User: The target is UPF0311 protein LBMAG13_03780, from Actinomycetota.

Target sequence: MPQNINSLSVEYLFTINATLADPVVIPNGPLGTRVIVPVTGGTFSGPRASGTIASVGADWLTMRGNGTAQLDVRIILTTDDGASIYMTYTGVMAPGADGPQIVTAPLFQAGDERYAWLNDIQAVAIGKPGQNRVDYEVYKVIG

Starting binder: MSTLYVYQDGNRVLRVRITTEDGTVTQVARRYKNGKLVKAFTLKAPATEAGFKEAEMLLWVISQTFGELIEKRVIDN

Modelled complex:
């Protein structure tokens, strides 16, 4: 029987708690205002993978002229058992009643066979910014 | 009209002034450490709904790494 509801089925992957450093702001450039937000660390935790966030990543955020921002993030997840996972995502940060709303579309690259299942999925994530951090709940899209 | 926002996180302070004048919204942000200026920038946008939203969104982004807002003062010109 077809599912005729206005939703997608998802499976929870993990929660990310990323820590941030002061941004570099390049105002009023030809492609808008560029804001580079370094990621200094953090953790992720879920039923199939947990670990830390390496201090090498950042968000190359674009402030768009319509009052939203576009995310462009590259980070490394280091699992508790020693694997490195490259995580990238784009997304939109838009104004909301309780502060900005962040929705993203993560992709993963893993070379370790224990985590190669991440290579075959498309994820979505809901972000919540906070003091010195951003938190994401990350889900695999099932279809 | 101007609004001053001040955030503090220990010895670090972020001061942001958002001014609307002559059809332009201007955001001047200054970061201090131990009372000394370490970084500043200026955003300019049209004084439209979109321009005000842009200034507000930038304020949200740059204030994430500071503590709570300790002062907000509207200066009516």
């Amino acid at each position: 029987m077809p599912q005729n509801i206005n939703s997608l089925s998802v499976e929870y992957l993990f929660t990310i708690n990323a820590t941030l450093a002061d941004p570099v702001v390049i105002p009023n450039g030809p492609l808008g205002t560029r804001v580079i937000v370094p990621v200094t660390g953090g953790t992720f935790s879920g039923p199939r993978a947990s670990g830390t966030i390496a201090s090498v990543g950042a968000d190359w955020l674009t402030m768009r002229g319509n009052g939203t921002a576009q995310l462009d993030v590259r980070i490394i997840l280091t699992t508790d058992d020693g694997a490195s996972i490259y995580m990238t995502y784009t997304g939109v940060m838009a104004p909301g009643a309780d502060g900005p709303q962040i929705v993203t579309a993560p992709l993963f690259q893993a070379g370790d066979e224990r985590y190669a299942w991440l290579n075959d999925i498309q994820a979505v994530a809901i972000g919540k910014p906070g003091q010195n951090r951003v938190d994401y709940e990350v889900y695999k899209v099932i279809g | 009209m101007s609004t001053l926002y001040v955030y503090q996180d220990g010895n670090r302070v972020l001061r942001v002034r958002i001014t609307t004048e002559d059809g332009t919204v201007t955001q001047v942000a200054r970061r201090y450490k131990n009372g000394k200026l370490v970084k500043a920038f200026t955003l300019k946008a049209p004084a439209t709904e979109a321009g005000f939203k842009e200034a507000e969104m930038l304020l949200w982004v740059i204030s994430q790494t500071f503590g709570e807002l300790i002062e907000k003062r509207v200066i009516d010109n």

All structures and outcomes discussed here are computed predictions, not laboratory measurements.

What happens with D9T and F66T in the binder?

Expert: Predicted affinity falls. On strand 1, D9 grazes target Q131 and N132, while threonine finds no stable partner. Loop position 66 loses its backbone hydrogen bond to target Q131, and binder R31 and Q64 each lose one to the target backbone. Either substitution could be responsible, and the starting binder remains the parent sequence.

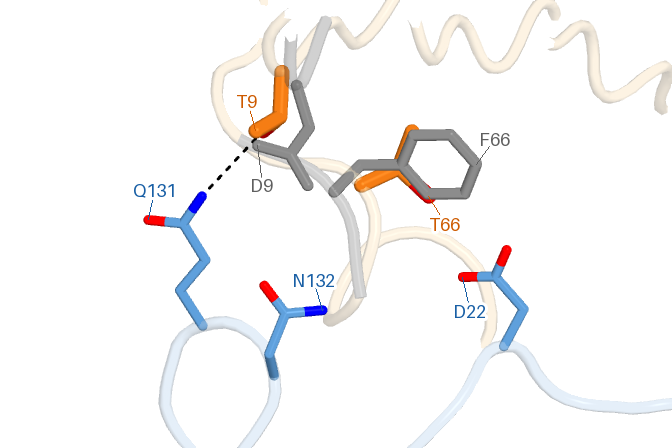
D9T and F66T near target D22, Q131 and N132, with old side chains gray, new ones orange and target residues blue. Only one of the repeated predictions is pictured each time, with dashes for its possible hydrogen bonds; the description keeps to bonds found in a majority of the models.

User: What about T42V with I62F?

Expert: This variant is expected to be a much weaker binder. Position 42, on strand 4, only skims the target either way. On the helix, F62 keeps isoleucine's contact with target P23 and adds V25, but binder T65 loses its hydrogen bond to target D22. The ring may be too bulky here, though its effect is not isolated.

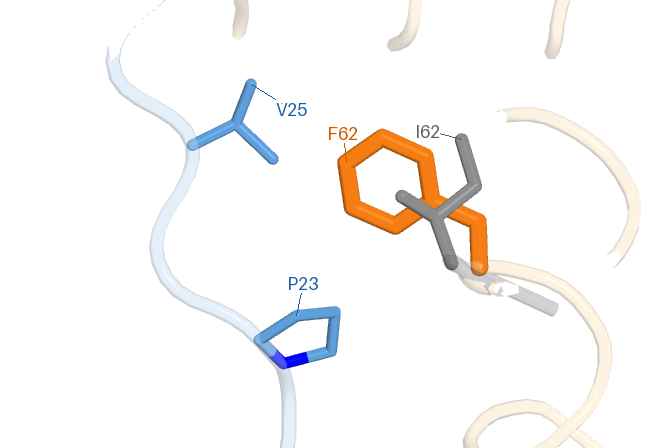
I62F beside target P23 and V25.

User: How does V61I fare?

Expert: Predicted affinity rises, and V61I enters the parent sequence. Valine at this helix position rests against target L61, whereas isoleucine reaches target M93. Binder E54 also gains packing against target M63 and G65 and a hydrogen bond to the G65 backbone. One extra carbon plausibly seats the helix better on this hydrophobic surface.

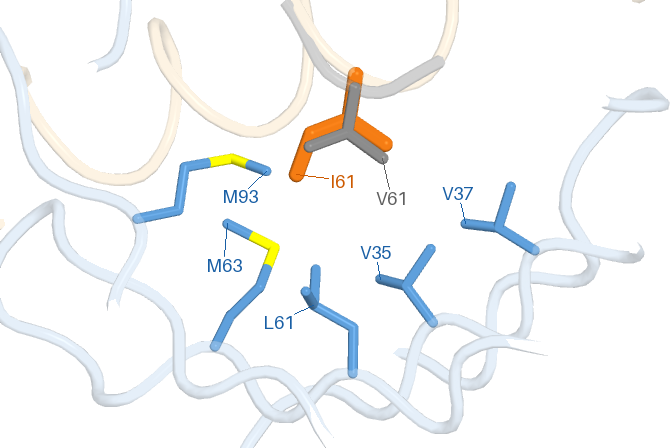
V61I among target V35, V37, L61, M63 and M93.

User: What does R31T do?

Expert: Predicted affinity is about the same, so R31 stays. From strand 3, arginine lies against target D22 and forms a salt bridge with it, while the short threonine makes no lasting contact. Binder R12 also pairs with D22, which may make the loss tolerable.

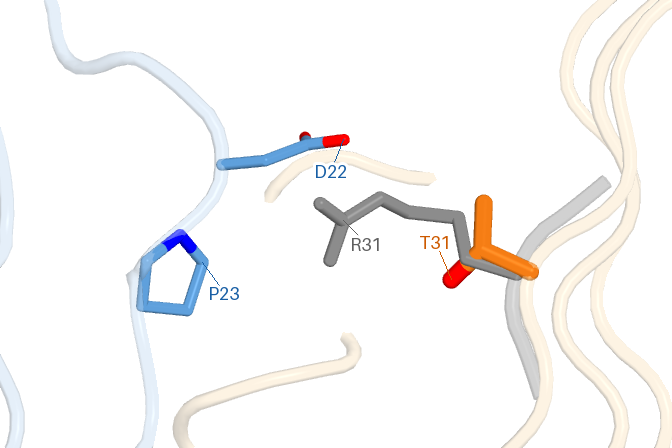
R31T near target D22 and P23.

User: And R12K?

Expert: It matches the parent sequence in silico and is not kept. Lysine preserves the positive charge on strand 2 and the salt bridge to target D22. Binder R31 loses its own bridge, again suggesting that one partner for that acid is enough.

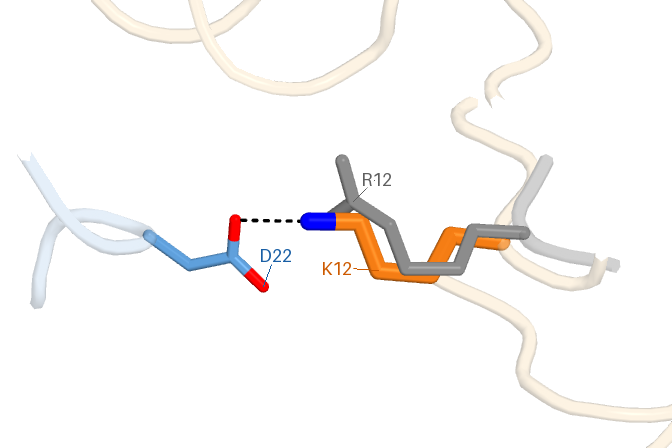
R12K next to target D22.

User: What comes of pairing L58M with W60M?

Expert: The pair underperforms in silico. On the helix, M58 retains target V25 and M63 and adds V35, while M60 meets target M93, P100 and P129, as tryptophan does. Binder I62, however, comes away from target P23. Flexible methionines may hold the interface less firmly despite touching the same residues.

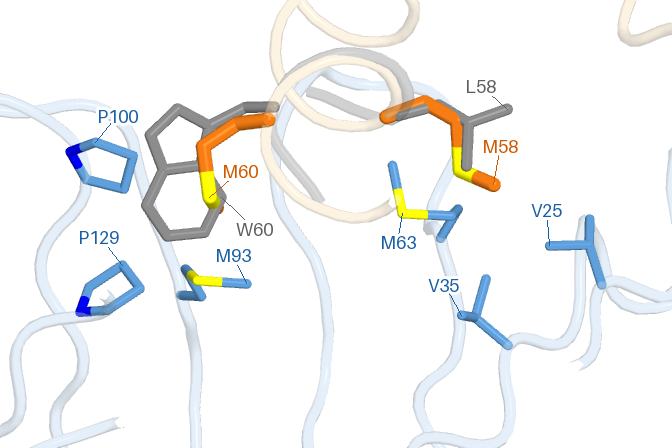
L58M and W60M with target V25, V35, M63, M93, P100 and P129.

User: How about L58P?

Expert: Predicted affinity falls sharply. Leucine nestles against target V25 and M63, but the proline variant cannot be placed reliably on the target. Proline lacks the backbone amide hydrogen that a helix relies on, so it probably distorts the main binding element.

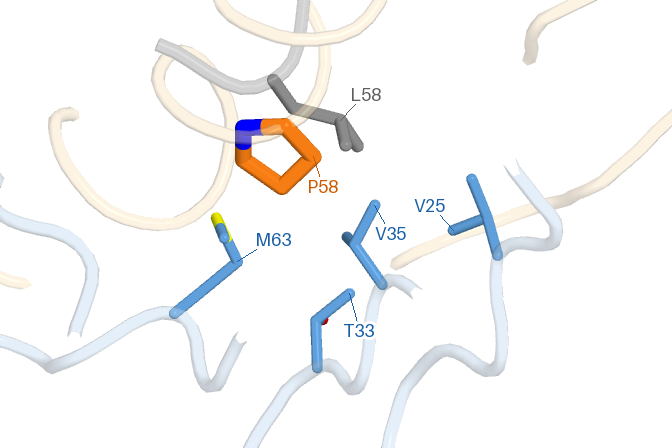
L58P with target V25, T33, V35 and M63.

User: What is the result of F66V?

Expert: Predicted affinity hardly moves, and F66 stays. Both side chains only brush target D22 and Q131 from the loop, so the ring seems to contribute little. Binder Q64 loses its hydrogen bonds to the backbone of target G130 and R133 at no evident cost.

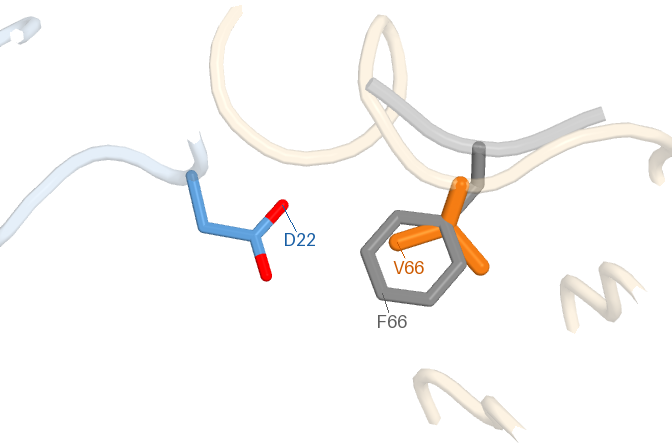
F66V near target D22.

User: And I61F together with I62L?

Expert: This is expected to be a weaker binder. F61 extends beyond target M93 to V35 and L61, but L62 loosens isoleucine's hold on target P23. Binder M57 also leaves target M93, A94 and P95. The larger ring may displace the helix, or leucine's different branching may fit poorly.

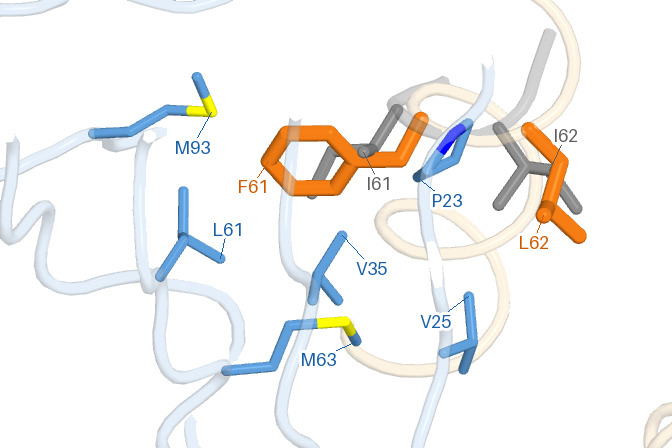
I61F and I62L with target P23, V25, V35, L61, M63 and M93.

User: What does K44T change?

Expert: Predicted affinity stays level, and K44 is retained. This strand 4 position hydrogen-bonds to target N28 through its backbone, which either residue can supply. Threonine adds another bond to N28 without apparent benefit.

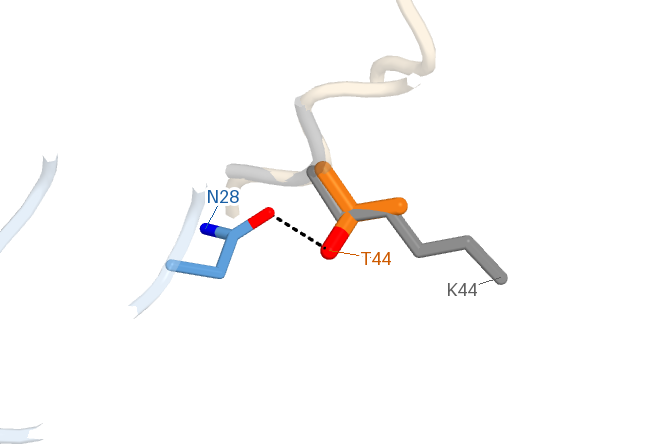
K44T beside target N28.

User: How do E54D and L58R perform?

Expert: Predicted affinity is lower. On the helix, E54 lies against target M63 and G65 and hydrogen-bonds to the backbone of G65 and G67, whereas the shorter aspartate keeps only the G65 packing. R58 holds target M63 but loses V25, and brings a charge to a nonpolar patch. Both changes could plausibly contribute.

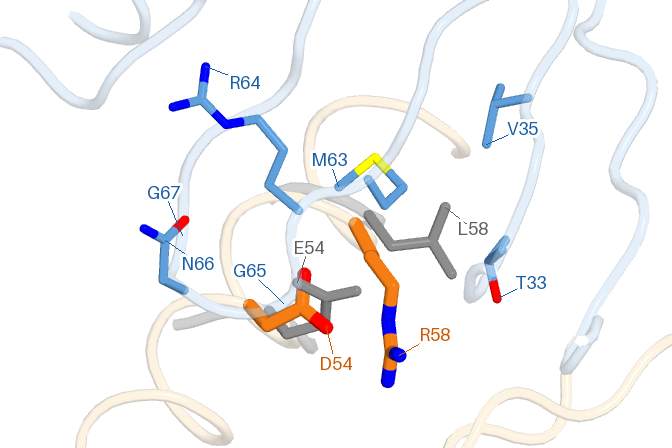
E54D and L58R with target T33, V35 and M63 through G67.

User: What about E54K with I62L?

Expert: The variant underperforms by a wide margin in silico. K54 still touches target M63 but loses the hydrogen bonds to the G65 and G67 backbone, consistent with lysine's inability to accept bonds from backbone amides. L62 again sits loosely against target P23, so the blame may be shared.

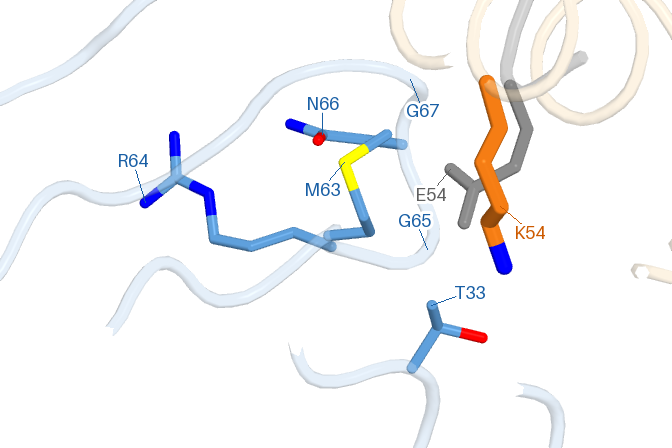
E54K near target T33 and M63 through G67.

User: And E54K with F41V?

Expert: Predicted affinity is far lower. On strand 4, valine preserves phenylalanine's contacts with target V25 and P27, although binder K44 loses its backbone bond to target N28. K54 merely skims the target loop that glutamate grips. Both E54K variants fare badly, which implicates the charge reversal without isolating it.

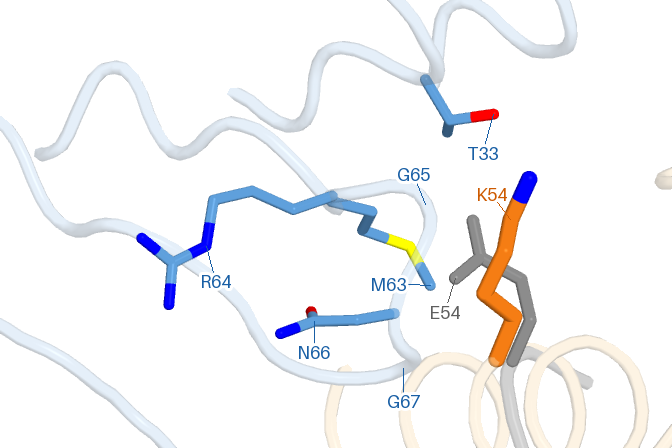
E54K alongside target T33, M63, R64, G65, N66 and G67.

User: What happens with L43W and A50D?

Expert: This variant is expected to be a stronger binder, and both substitutions join the parent sequence. On strand 4, leucine scarcely reaches target P27, N28 and T33, while tryptophan packs against them all and hydrogen-bonds to T33. Its broad ring and NH group seem suited to this partly polar patch. On the helix, D50 settles against target N66, which alanine only grazes. Neither substitution can be credited alone.

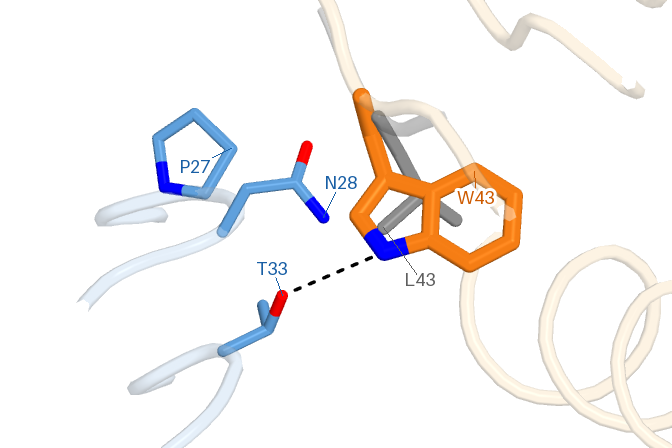
L43W with target P27, N28 and T33.

User: How does E54Q with W60F compare?

Expert: It performs on par with the parent sequence in silico and is not adopted. Q54 keeps the hydrogen bond to the target G65 backbone but loses those to N66 and G67. F60 holds target P100 and P129 while giving up M93. A negative charge at 54 therefore appears dispensable here, perhaps because glutamine has similar reach and still accepts hydrogen bonds.

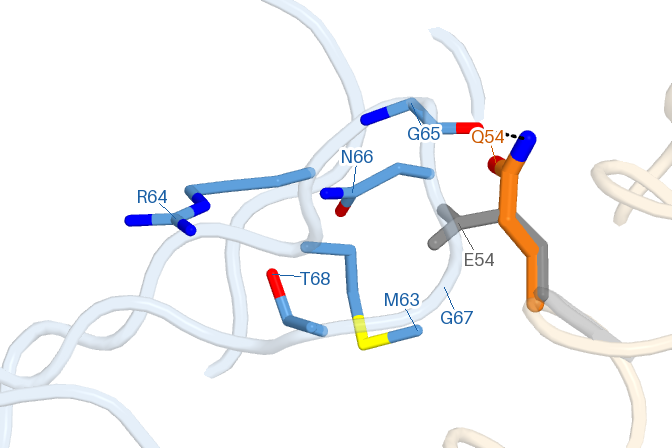
E54Q beside target M63 through T68.

User: And W60F alone?

Expert: Predicted affinity is essentially unchanged, so the parent sequence stands. The smaller ring leaves target M93 but still covers P100 and P129, and prolines generally pack well with aromatics. Binder Q64 gains bonds to the backbone of target G130 and R133, while binder W43 slips off target N28. These shifts may cancel out.

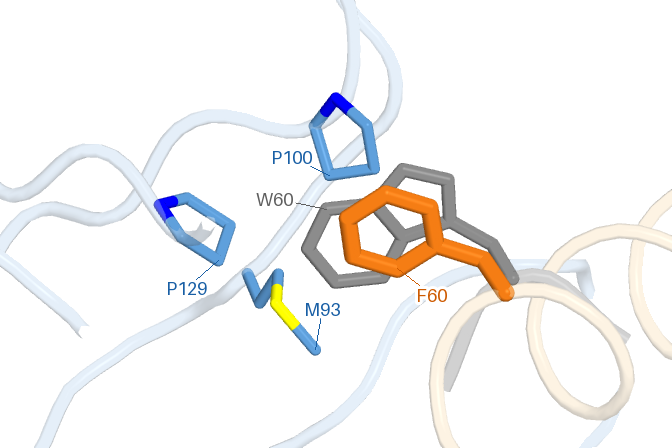
W60F with target M93, P100 and P129.

User: What about W60F with F66A?

Expert: The combination outperforms the parent sequence in silico, and both substitutions are carried forward. F60 packs as it does alone, A66 gives up phenylalanine's faint contacts, and binder T65 gains packing against target L20. Since W60F alone is neutral, F66A appears to make the difference, at least alongside F60. The contacts do not clearly explain why, as T65 also reaches L20 in neutral variants.

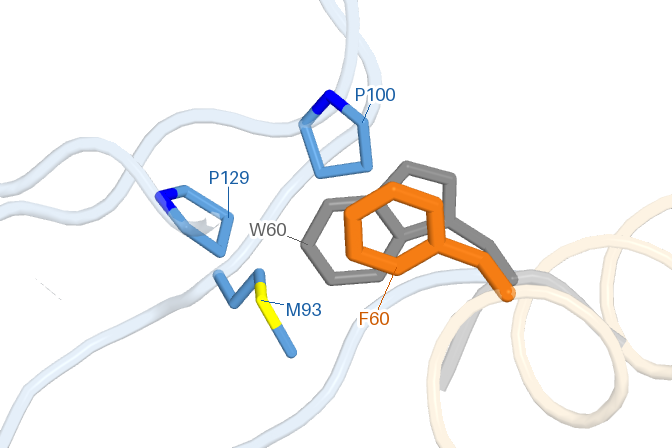
W60F next to target M93, P100 and P129.

User: What does E21K do?

Expert: Predicted affinity holds steady, and E21 stays. Neither side chain at this strand 2 position engages the target consistently, which probably explains why reversing the charge matters little.

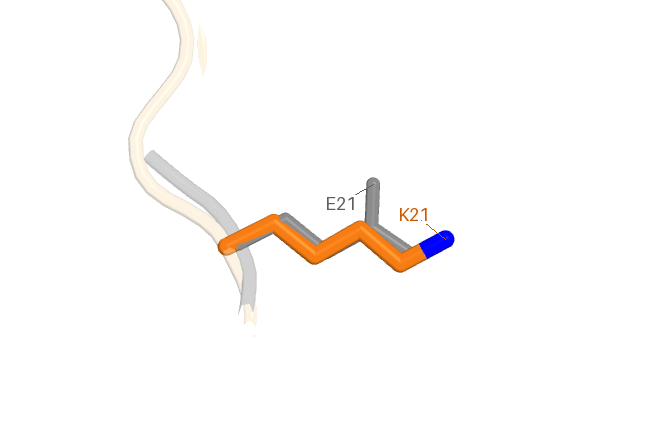
E21K, with no target residue close enough to be drawn.

User: Which design is best overall?

Expert: The one carrying L43W, A50D, W60F, V61I and F66A. Its predicted affinity is far higher than the starting binder's, and its interface is modelled with confidence.

Its sequence: MSTLYVYQDGNRVLRVRITTEDGTVTQVARRYKNGKLVKAFTWKAPATEDGFKEAEMLLFIISQTAGELIEKRVIDN

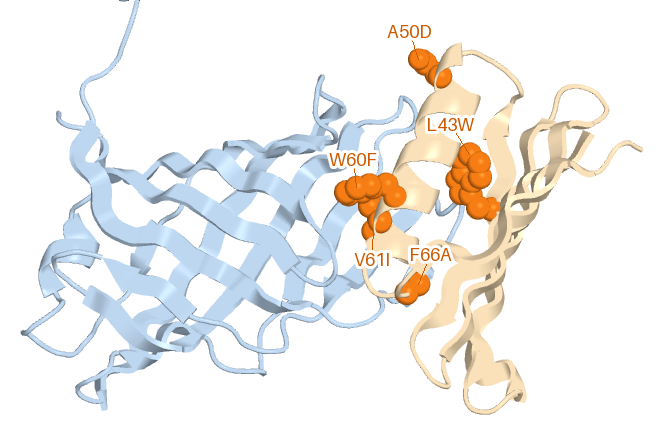
The whole final complex, with the target pale blue, the binder pale orange and side chains that differ from the start as orange spheres.

User: What does this target want from a binder?

Expert: The predictions favor an intact helix with a closely fitted hydrophobic face. Binder M57 and I61 cover the patch around target M63 and M93, binder L58 spans target V25 and M63, and binder I62 meets target P23. An aromatic at 60 suits target P100 and P129.

Around that core, they favor a long hydrogen-bond acceptor at 54 for the target's G65 to G67 loop, and a positive side chain at 12 or 31 for target D22, which binder T65 also bonds. On strand 4, F41 and W43 cover target V25, P27 and T33, while the backbone at 44 holds target N28. W43 is favored together with D50, and a small alanine at 66 together with F60.

The predictions argue against proline at 58 and, from paired substitutions only, against lysine or aspartate at 54, arginine at 58, methionines at 58 and 60, phenylalanine at 61, and leucine or phenylalanine at 62.